# Shaping a nanobody against 2-hydroxychromene-2-carboxylate isomerase

The target is 2-hydroxychromene-2-carboxylate isomerase, a bacterial enzyme of naphthalene breakdown. The site is mostly helical and brings together two stretches that lie far apart in sequence. All structures and binding effects here come from computational prediction rather than measurement.

Target sequence: MISKVEFHFDFGSPNAYLCHRVLPDISSRTQTEIRYVPILLGGIFKATNNRSPMEQYANVRNKKEYLAEETQRFLSRHNITDFKRNPHFPVNTLMAMRGAVFAMKNSWAQTYTDIMYQAMWEEERNIANLETFRSILENADLPALEIIEACNDPEIKKSLIESSMNSVERGNFGSPTFFAGDAMFFGKDSLEDFERQLISQATAV

Starting nanobody (VHH): QLQLVESGGGLVQAGGSMRLSCAASRNIEYYLVGWHRQAPGKQRELVAKILGGLILYADSVKGRFTISRDNTKNTVYLQMNSLKVEDTAVYYCAARDFKTSEEYWGQGTQVTVSS

Structure prediction before any mutation:
Amino acid sequence: MISKVEFHFDFGSPNAYLCHRVLPDISSRTQTEIRYVPILLGGIFKATNNRSPMEQYANVRNKKEYLAEETQRFLSRHNITDFKRNPHFPVNTLMAMRGAVFAMKNSWAQTYTDIMYQAMWEEERNIANLETFRSILENADLPALEIIEACNDPEIKKSLIESSMNSVERGNFGSPTFFAGDAMFFGKDSLEDFERQLISQATAV
Amino acid sequence: QLQLVESGGGLVQAGGSMRLSCAASRNIEYYLVGWHRQAPGKQRELVAKILGGLILYADSVKGRFTISRDNTKNTVYLQMNSLKVEDTAVYYCAARDFKTSEEYWGQGTQVTVSS
């Protein structure tokens, strides 16, 4: 009944991780399923002449410190105690994102998404390393060989690129990004407006 | 207002190679740019498209064709290798401005592959 509700994400975005931690509560309060849509953040940045916050604000005096303060407020507000910057950053997430496309077709999609986000932003792992990626999957009792084979599947590769192009065509320029039908919401700071939109759609009449 | 001019078409023997160029009248770096083709009596079909670093190919040309761009020349290329008679068509360059959803098309260039 309600227009499709989507979260466009890449494991390489710490703000997308923060939103991922909060989305179950939003989904519960709004009684709305939020569909996870894997995208390639690097490709979206290049297609839209965007850059990561770290690159964009590298030379903006005081901005980095303020962004860290904002992150701490978000962590405290949502009782997120596990967040850690990744010492391997920037990490190439292409393999993990291809795995996410495959995972979305399976009942263990949530588990895959949780463990990749945990590996990246709680456990300081290099998920671009194949041996590390396999170990993470095996420790979670996921079909590691099947997932790794899917990352080389031409149809999986095509689907991820297609998802990224469609995201840009709908107005996206980064991650995290949310859609409620045609309405777009960017960034962790838009979560309140996103939730308000979902409530409005559920109570329309 | 945006003009696209295709060039590089012509006659080539099967198994040969050819490169098409699509020259734009201005910067198209942030446009979705695609090559399409239309064989006689058939519907126009997508061959390849590029948006920033994102590239898609039709299954019929994957592995044989390569799309690329040179933003300093406002030009998008289609390198066509291992050509088959079935690749014979008029090839069109198209660009879409995602901000306005406007589409711009070139007039096309003929590619003929002989056996």

Residues are numbered sequentially along each chain, without an antibody scheme. On the target, one stretch runs from Gly43 to the loop residue Asn49, and the other from Pro154 to Glu169. The latter presents nonpolar Ile161, Met165 and Val168 among charged neighbors.

The starting nanobody meets this surface mainly through Lys49, Leu51, Leu54 and Leu56 of CDR2, all of which touch target Met165. Tyr30 of CDR1 and Phe98 of CDR3 add contacts, while framework Asp59 sits near the like charge of target Glu155.

## 1. Gly53Asp

Gly53Asp, in CDR2, is predicted to boost binding. The glycine only grazes target Lys46, whereas the aspartate rests against it. A negative charge suits a lysine neighbor, but the modelled contact is packing rather than a salt bridge, so the gain may simply come from placing a small polar side chain there. This variant becomes the working design.

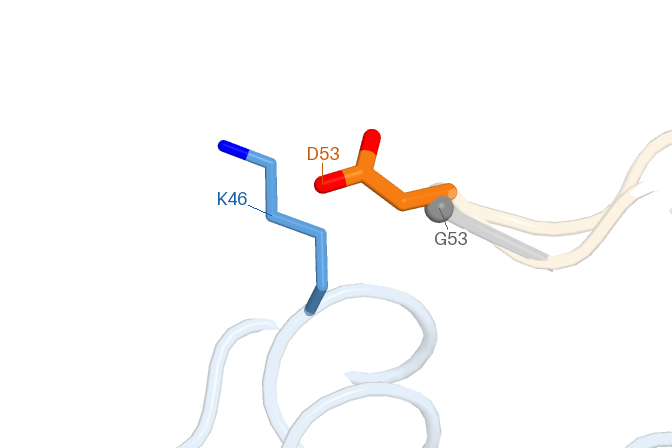
Gly53Asp beside target Lys46, with the old side chain in gray, the new one in orange and the target's residues in blue. Each close-up shows one of several predicted models, with close polar atoms joined by dashes; the text counts only contacts that most of the models share.

## 2. Leu51Ile

The CDR2 substitution Leu51Ile is computed to be unfavorable. Leucine lies against target Ala47, Met165 and Val168, while isoleucine, which branches closer to the backbone, loses Val168.

The charged contacts shift too. Binder Lys49, Asp53 and Lys62 gain salt bridges to target Glu169, Lys46 and Glu155, respectively, and binder Asp59 is no longer close to Glu155. Binder Arg96, however, loses the bridge it makes to Glu169 in the working design. The losses apparently outweigh the gains, and Leu51 stays.

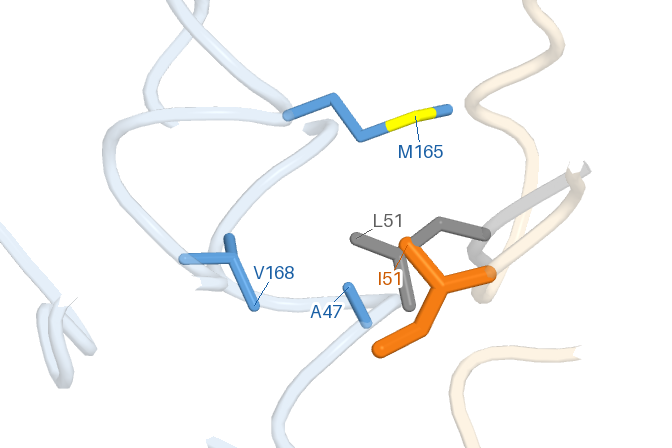
Leu51Ile with target Ala47, Met165 and Val168.

## 3. Leu32Phe

In CDR1, Leu32Phe is predicted to diminish binding. The leucine hardly reaches target Glu169, and the larger ring settles against both Val168 and Glu169. Meanwhile, binder Leu51 loses its contact with target Met165. The ring may gain its own packing at the expense of the CDR2 fit, and the working design keeps Leu32.

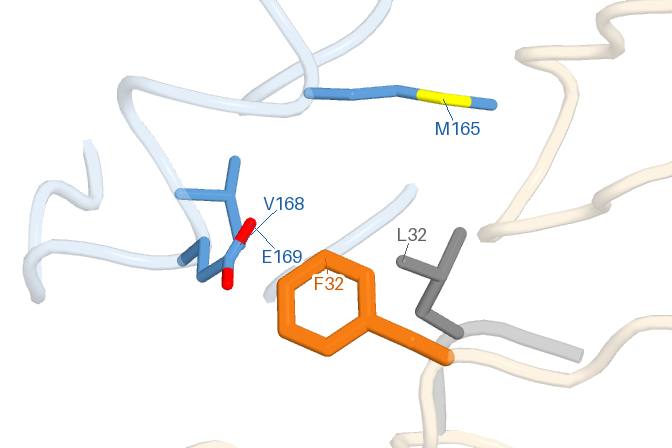
Leu32Phe near target Met165, Val168 and Glu169.

## 4. Leu56Tyr

Leu56Tyr is computed to be strongly unfavorable. This CDR2 leucine nestles among target Lys158, Ile161, Glu162 and Met165. With tyrosine, the nanobody cannot be placed reliably on the target, so there are no new contacts to interpret. A long, rigid ring plausibly fits poorly in the space leucine occupies. The substitution is dropped.

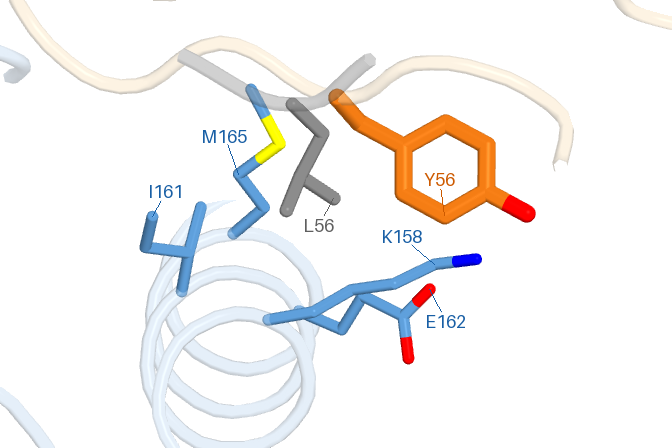
Leu56Tyr among target Lys158, Ile161, Glu162 and Met165.

## 5. Leu51Tyr + Ile55Trp

The CDR2 pair Leu51Tyr + Ile55Trp is predicted to diminish binding sharply. In the working design, Leu51 contacts target Ala47, Met165 and Val168, while Ile55 only brushes Ile161 and Met165. The variant has no dependable binding geometry. Excess bulk is a reasonable suspect, although the effects of the two rings cannot be separated. Neither is kept.

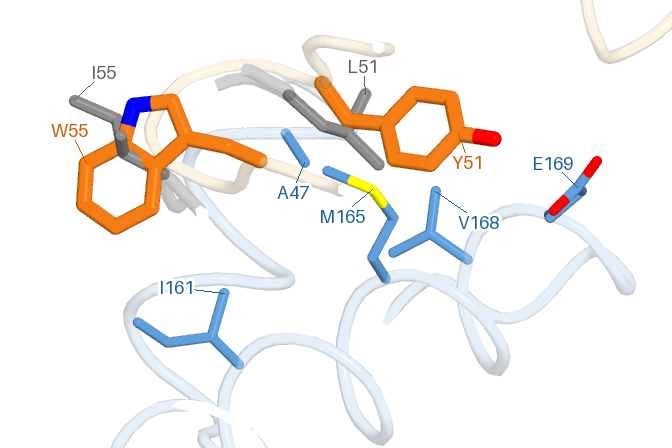
Leu51Tyr + Ile55Trp with target Ala47, Ile161, Met165, Val168 and Glu169.

## 6. Leu54Met

Also in CDR2, Leu54Met is computed to be favorable. Both side chains span the two stretches of the site, touching target Gly43, Ile161, Ser164 and Met165, so the contacts alone do not explain the gain. Unbranched, flexible methionine may adapt more closely to the same surface. Met54 joins Asp53 in the working design.

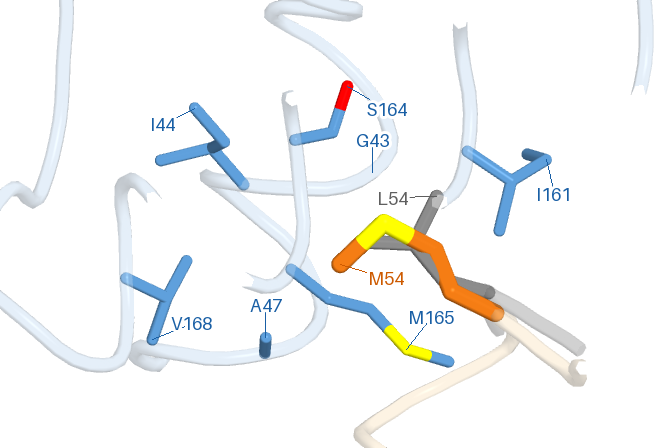
Leu54Met with nearby target residues, including Gly43, Ile161, Ser164 and Met165.

## 7. Gly52Ile + Tyr57Lys

Together, Gly52Ile + Tyr57Lys are predicted to diminish binding greatly. Both CDR2 residues start with only glancing contacts, Gly52 with target Lys46 and Ala47, and Tyr57 with Lys158. The altered complex is too uncertain to read. Isoleucine might strain a turn that needs glycine, or the new lysine might repel target Lys158, but this variant isolates neither effect. Both substitutions are discarded.

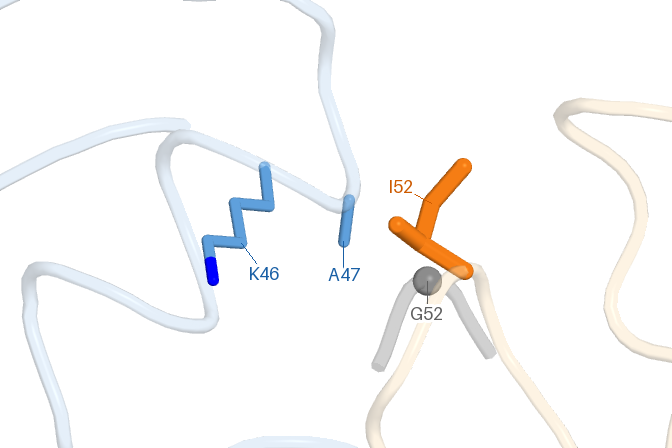
Gly52Ile beside target Lys46 and Ala47.

## 8. Arg96Lys + Phe98Leu

In CDR3, Arg96Lys + Phe98Leu is predicted to boost binding. Lysine preserves the salt bridge that arginine makes to target Glu169. Leucine still leans on Glu169 but gives up the phenylalanine's contact with target Val168.

No new contact accounts for the improvement. Perhaps the smaller side chains fit more comfortably around the glutamate. The credit belongs to the pair, and both enter the working design.

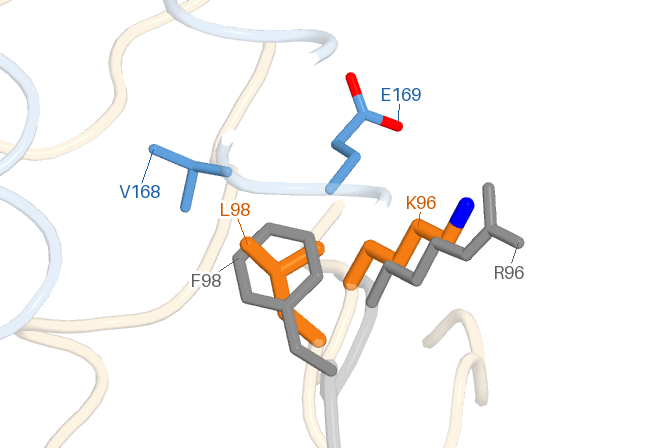
Arg96Lys + Phe98Leu with target Val168 and Glu169.

## 9. Tyr30Asn + Leu56Trp

The variant carrying Tyr30Asn + Leu56Trp is computed to be highly unfavorable. In CDR1, asparagine retains a hydrogen bond to target Asn49 but loses the tyrosine's packing against Ala47, Thr48 and Asn49. In CDR2, tryptophan still touches target Lys158 and Glu162 and adds a hydrogen bond to Glu162, yet loses Ile161 and Met165.

Binder Lys49 also gains a salt bridge to target Glu169. The new polar contacts seem unable to repay the lost packing, though the cost cannot be divided between the two positions. The working design is unchanged.

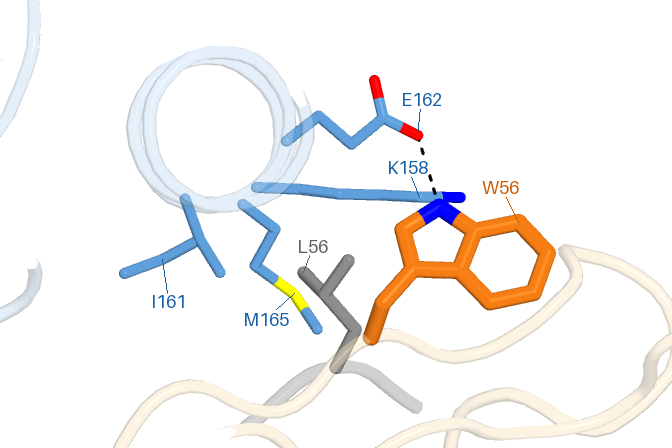
Leu56Trp among target Lys158, Ile161, Glu162 and Met165.

## 10. Asp53Arg

Reversing a CDR2 charge with Asp53Arg is predicted to diminish binding. Arginine lies against target Lys46 just as aspartate does, so the partner is the same. The likely penalty is a long, positive side chain next to another positive group. Asp53 remains.

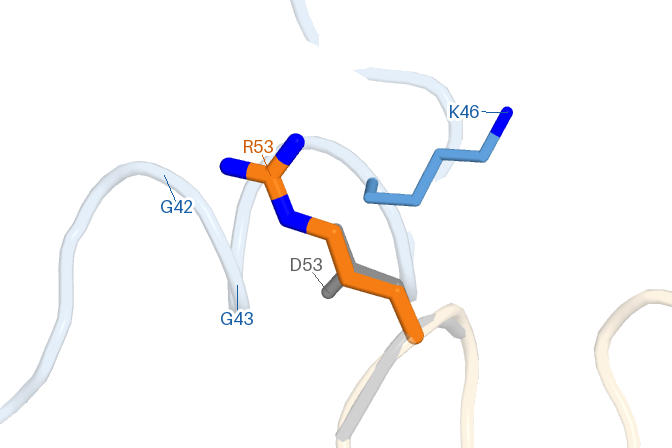
Asp53Arg near target Gly42, Gly43 and Lys46.

## 11. Asp53Asn

Asp53Asn is computed to be essentially neutral. Asparagine is about the size of aspartate and keeps the contact with target Lys46 without carrying a charge. Taken with the glycine and arginine results, this suggests that a compact polar side chain matters more here than a negative charge. With no clear gain, the working design retains aspartate.

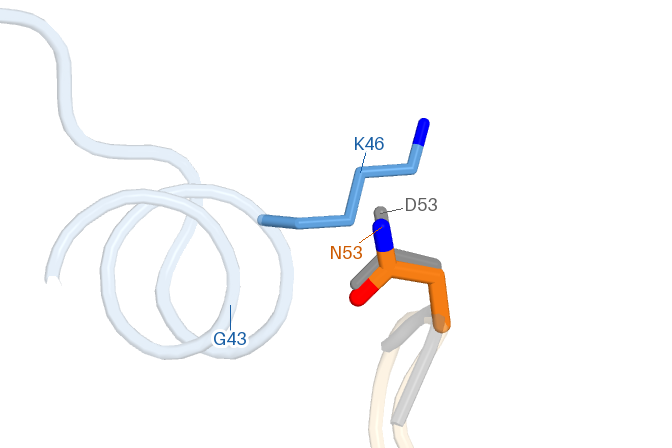
Asp53Asn beside target Gly43 and Lys46.

## 12. Lys96Phe

Lys96Phe, in CDR3, is predicted to diminish binding severely. The salt bridge to target Glu169 disappears, and the ring finds no lasting contact in its place. Since arginine and lysine both form this bridge, a positive group at this position appears important. Lys96 is kept.

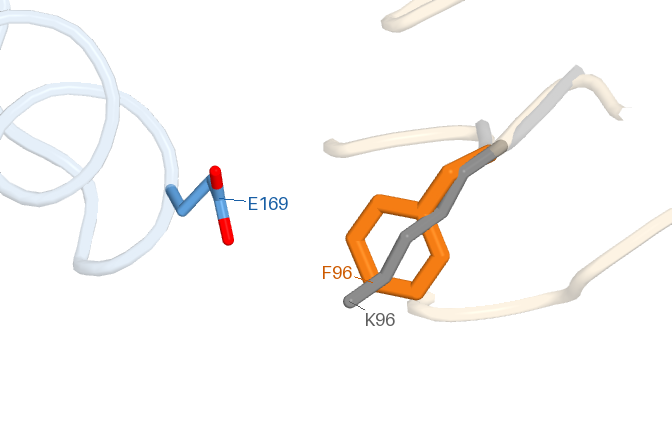
Lys96Phe with target Glu169.

## 13. Lys49Leu + Leu98Val

Combining Lys49Leu + Leu98Val is computed to be very unfavorable. Beforehand, binder Lys49 in CDR2 rests on target Met165, and Leu98 in CDR3 on target Glu169. Afterward, no trustworthy arrangement of the complex emerges. Both replacements are shorter and may fail to reach their partners, and one also removes a charge, but the cause is unresolved. Neither is carried forward.

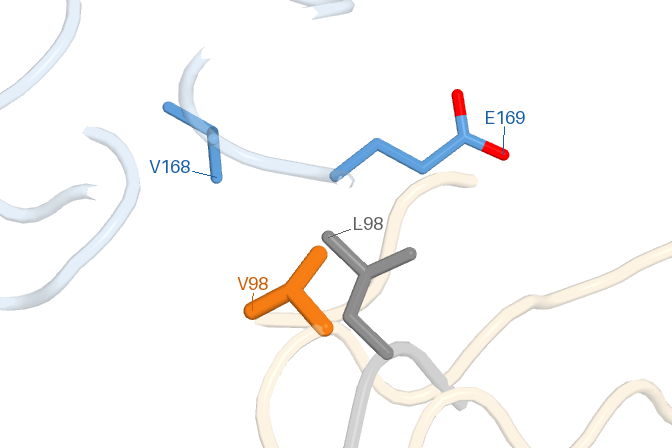
Leu98Val near target Val168 and Glu169.

## 14. Tyr30Phe

Predicted binding is about unchanged by Tyr30Phe. Without its hydroxyl, the CDR1 ring loses the hydrogen bond to target Asn49 and the contact with Thr48, but still covers Ala47 and Asn49. The hydrogen bond therefore looks dispensable as long as the ring is present. Tyr30 stays in the working design.

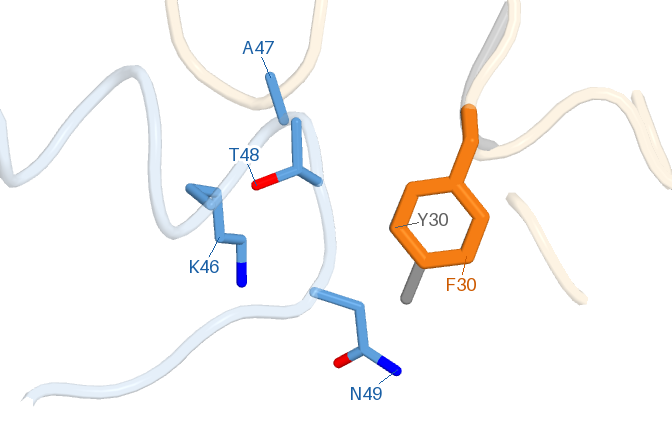
Tyr30Phe with target Lys46, Ala47, Thr48 and Asn49.

## 15. Leu51Phe

Leu51Phe is computed to be strongly unfavorable. Leucine's fit against target Ala47, Met165 and Val168 gives way to a complex that cannot be modelled with confidence. Isoleucine and the tyrosine-containing pair also fare worse, which suggests that this CDR2 position is sensitive to both size and shape. Leucine is retained.

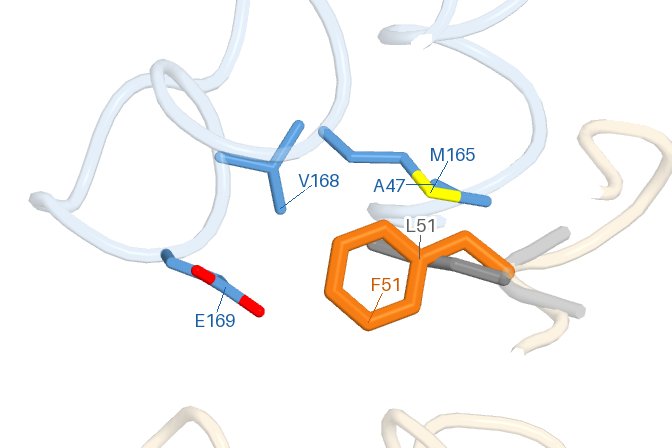
Leu51Phe among target Ala47, Met165, Val168 and Glu169.

## The resulting design

The best design carries Gly53Asp + Leu54Met + Arg96Lys + Phe98Leu. It is predicted to bind far better than the starting nanobody, and its interface is modelled with confidence. In that model, binder Leu32 also lies against target Glu169, and binder Asp59 forms a salt bridge with target Lys158 while remaining near Glu155.

Final sequence: QLQLVESGGGLVQAGGSMRLSCAASRNIEYYLVGWHRQAPGKQRELVAKILGDMILYADSVKGRFTISRDNTKNTVYLQMNSLKVEDTAVYYCAAKDLKTSEEYWGQGTQVTVSS

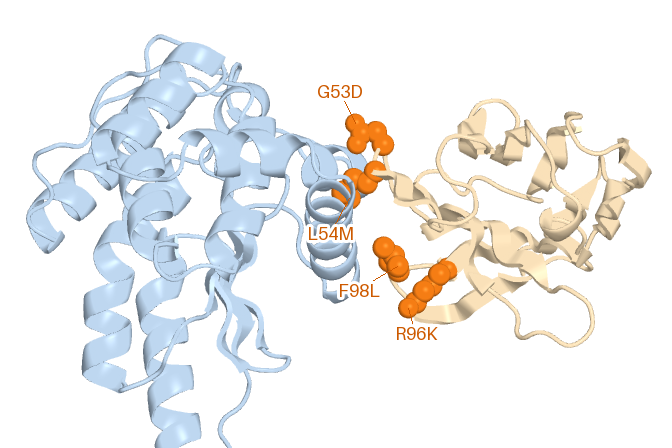
The whole final complex, with the target in pale blue, the binder in pale orange and side chains that differ from the start as orange spheres.

## What this target wants from a binder

The predictions favor a nonpolar, nonaromatic CDR2 core over target Ala47, Ile161, Met165 and Val168. That means leucine at binder positions 51 and 56 and methionine at 54, with binder Lys49 alongside on Met165.

Around this core, they favor a small polar residue, aspartate or asparagine, at binder position 53 against target Lys46. Facing target Glu169, they favor a positive charge at position 96, with Lys96 and Leu98 the best pairing tried. At position 30, either tyrosine or phenylalanine serves to cover target Ala47 and Asn49.

The predictions argue against aromatic rings at binder positions 32, 51, 56 and 96, isoleucine at 51 and arginine at 53. Substitutions at 49, 52, 55 and 57, along with Asn30 and Val98, occur only in unfavorable pairs, so their individual costs are unknown. Extra salt bridges or hydrogen bonds do not rescue predicted binding in the variants that give up core packing.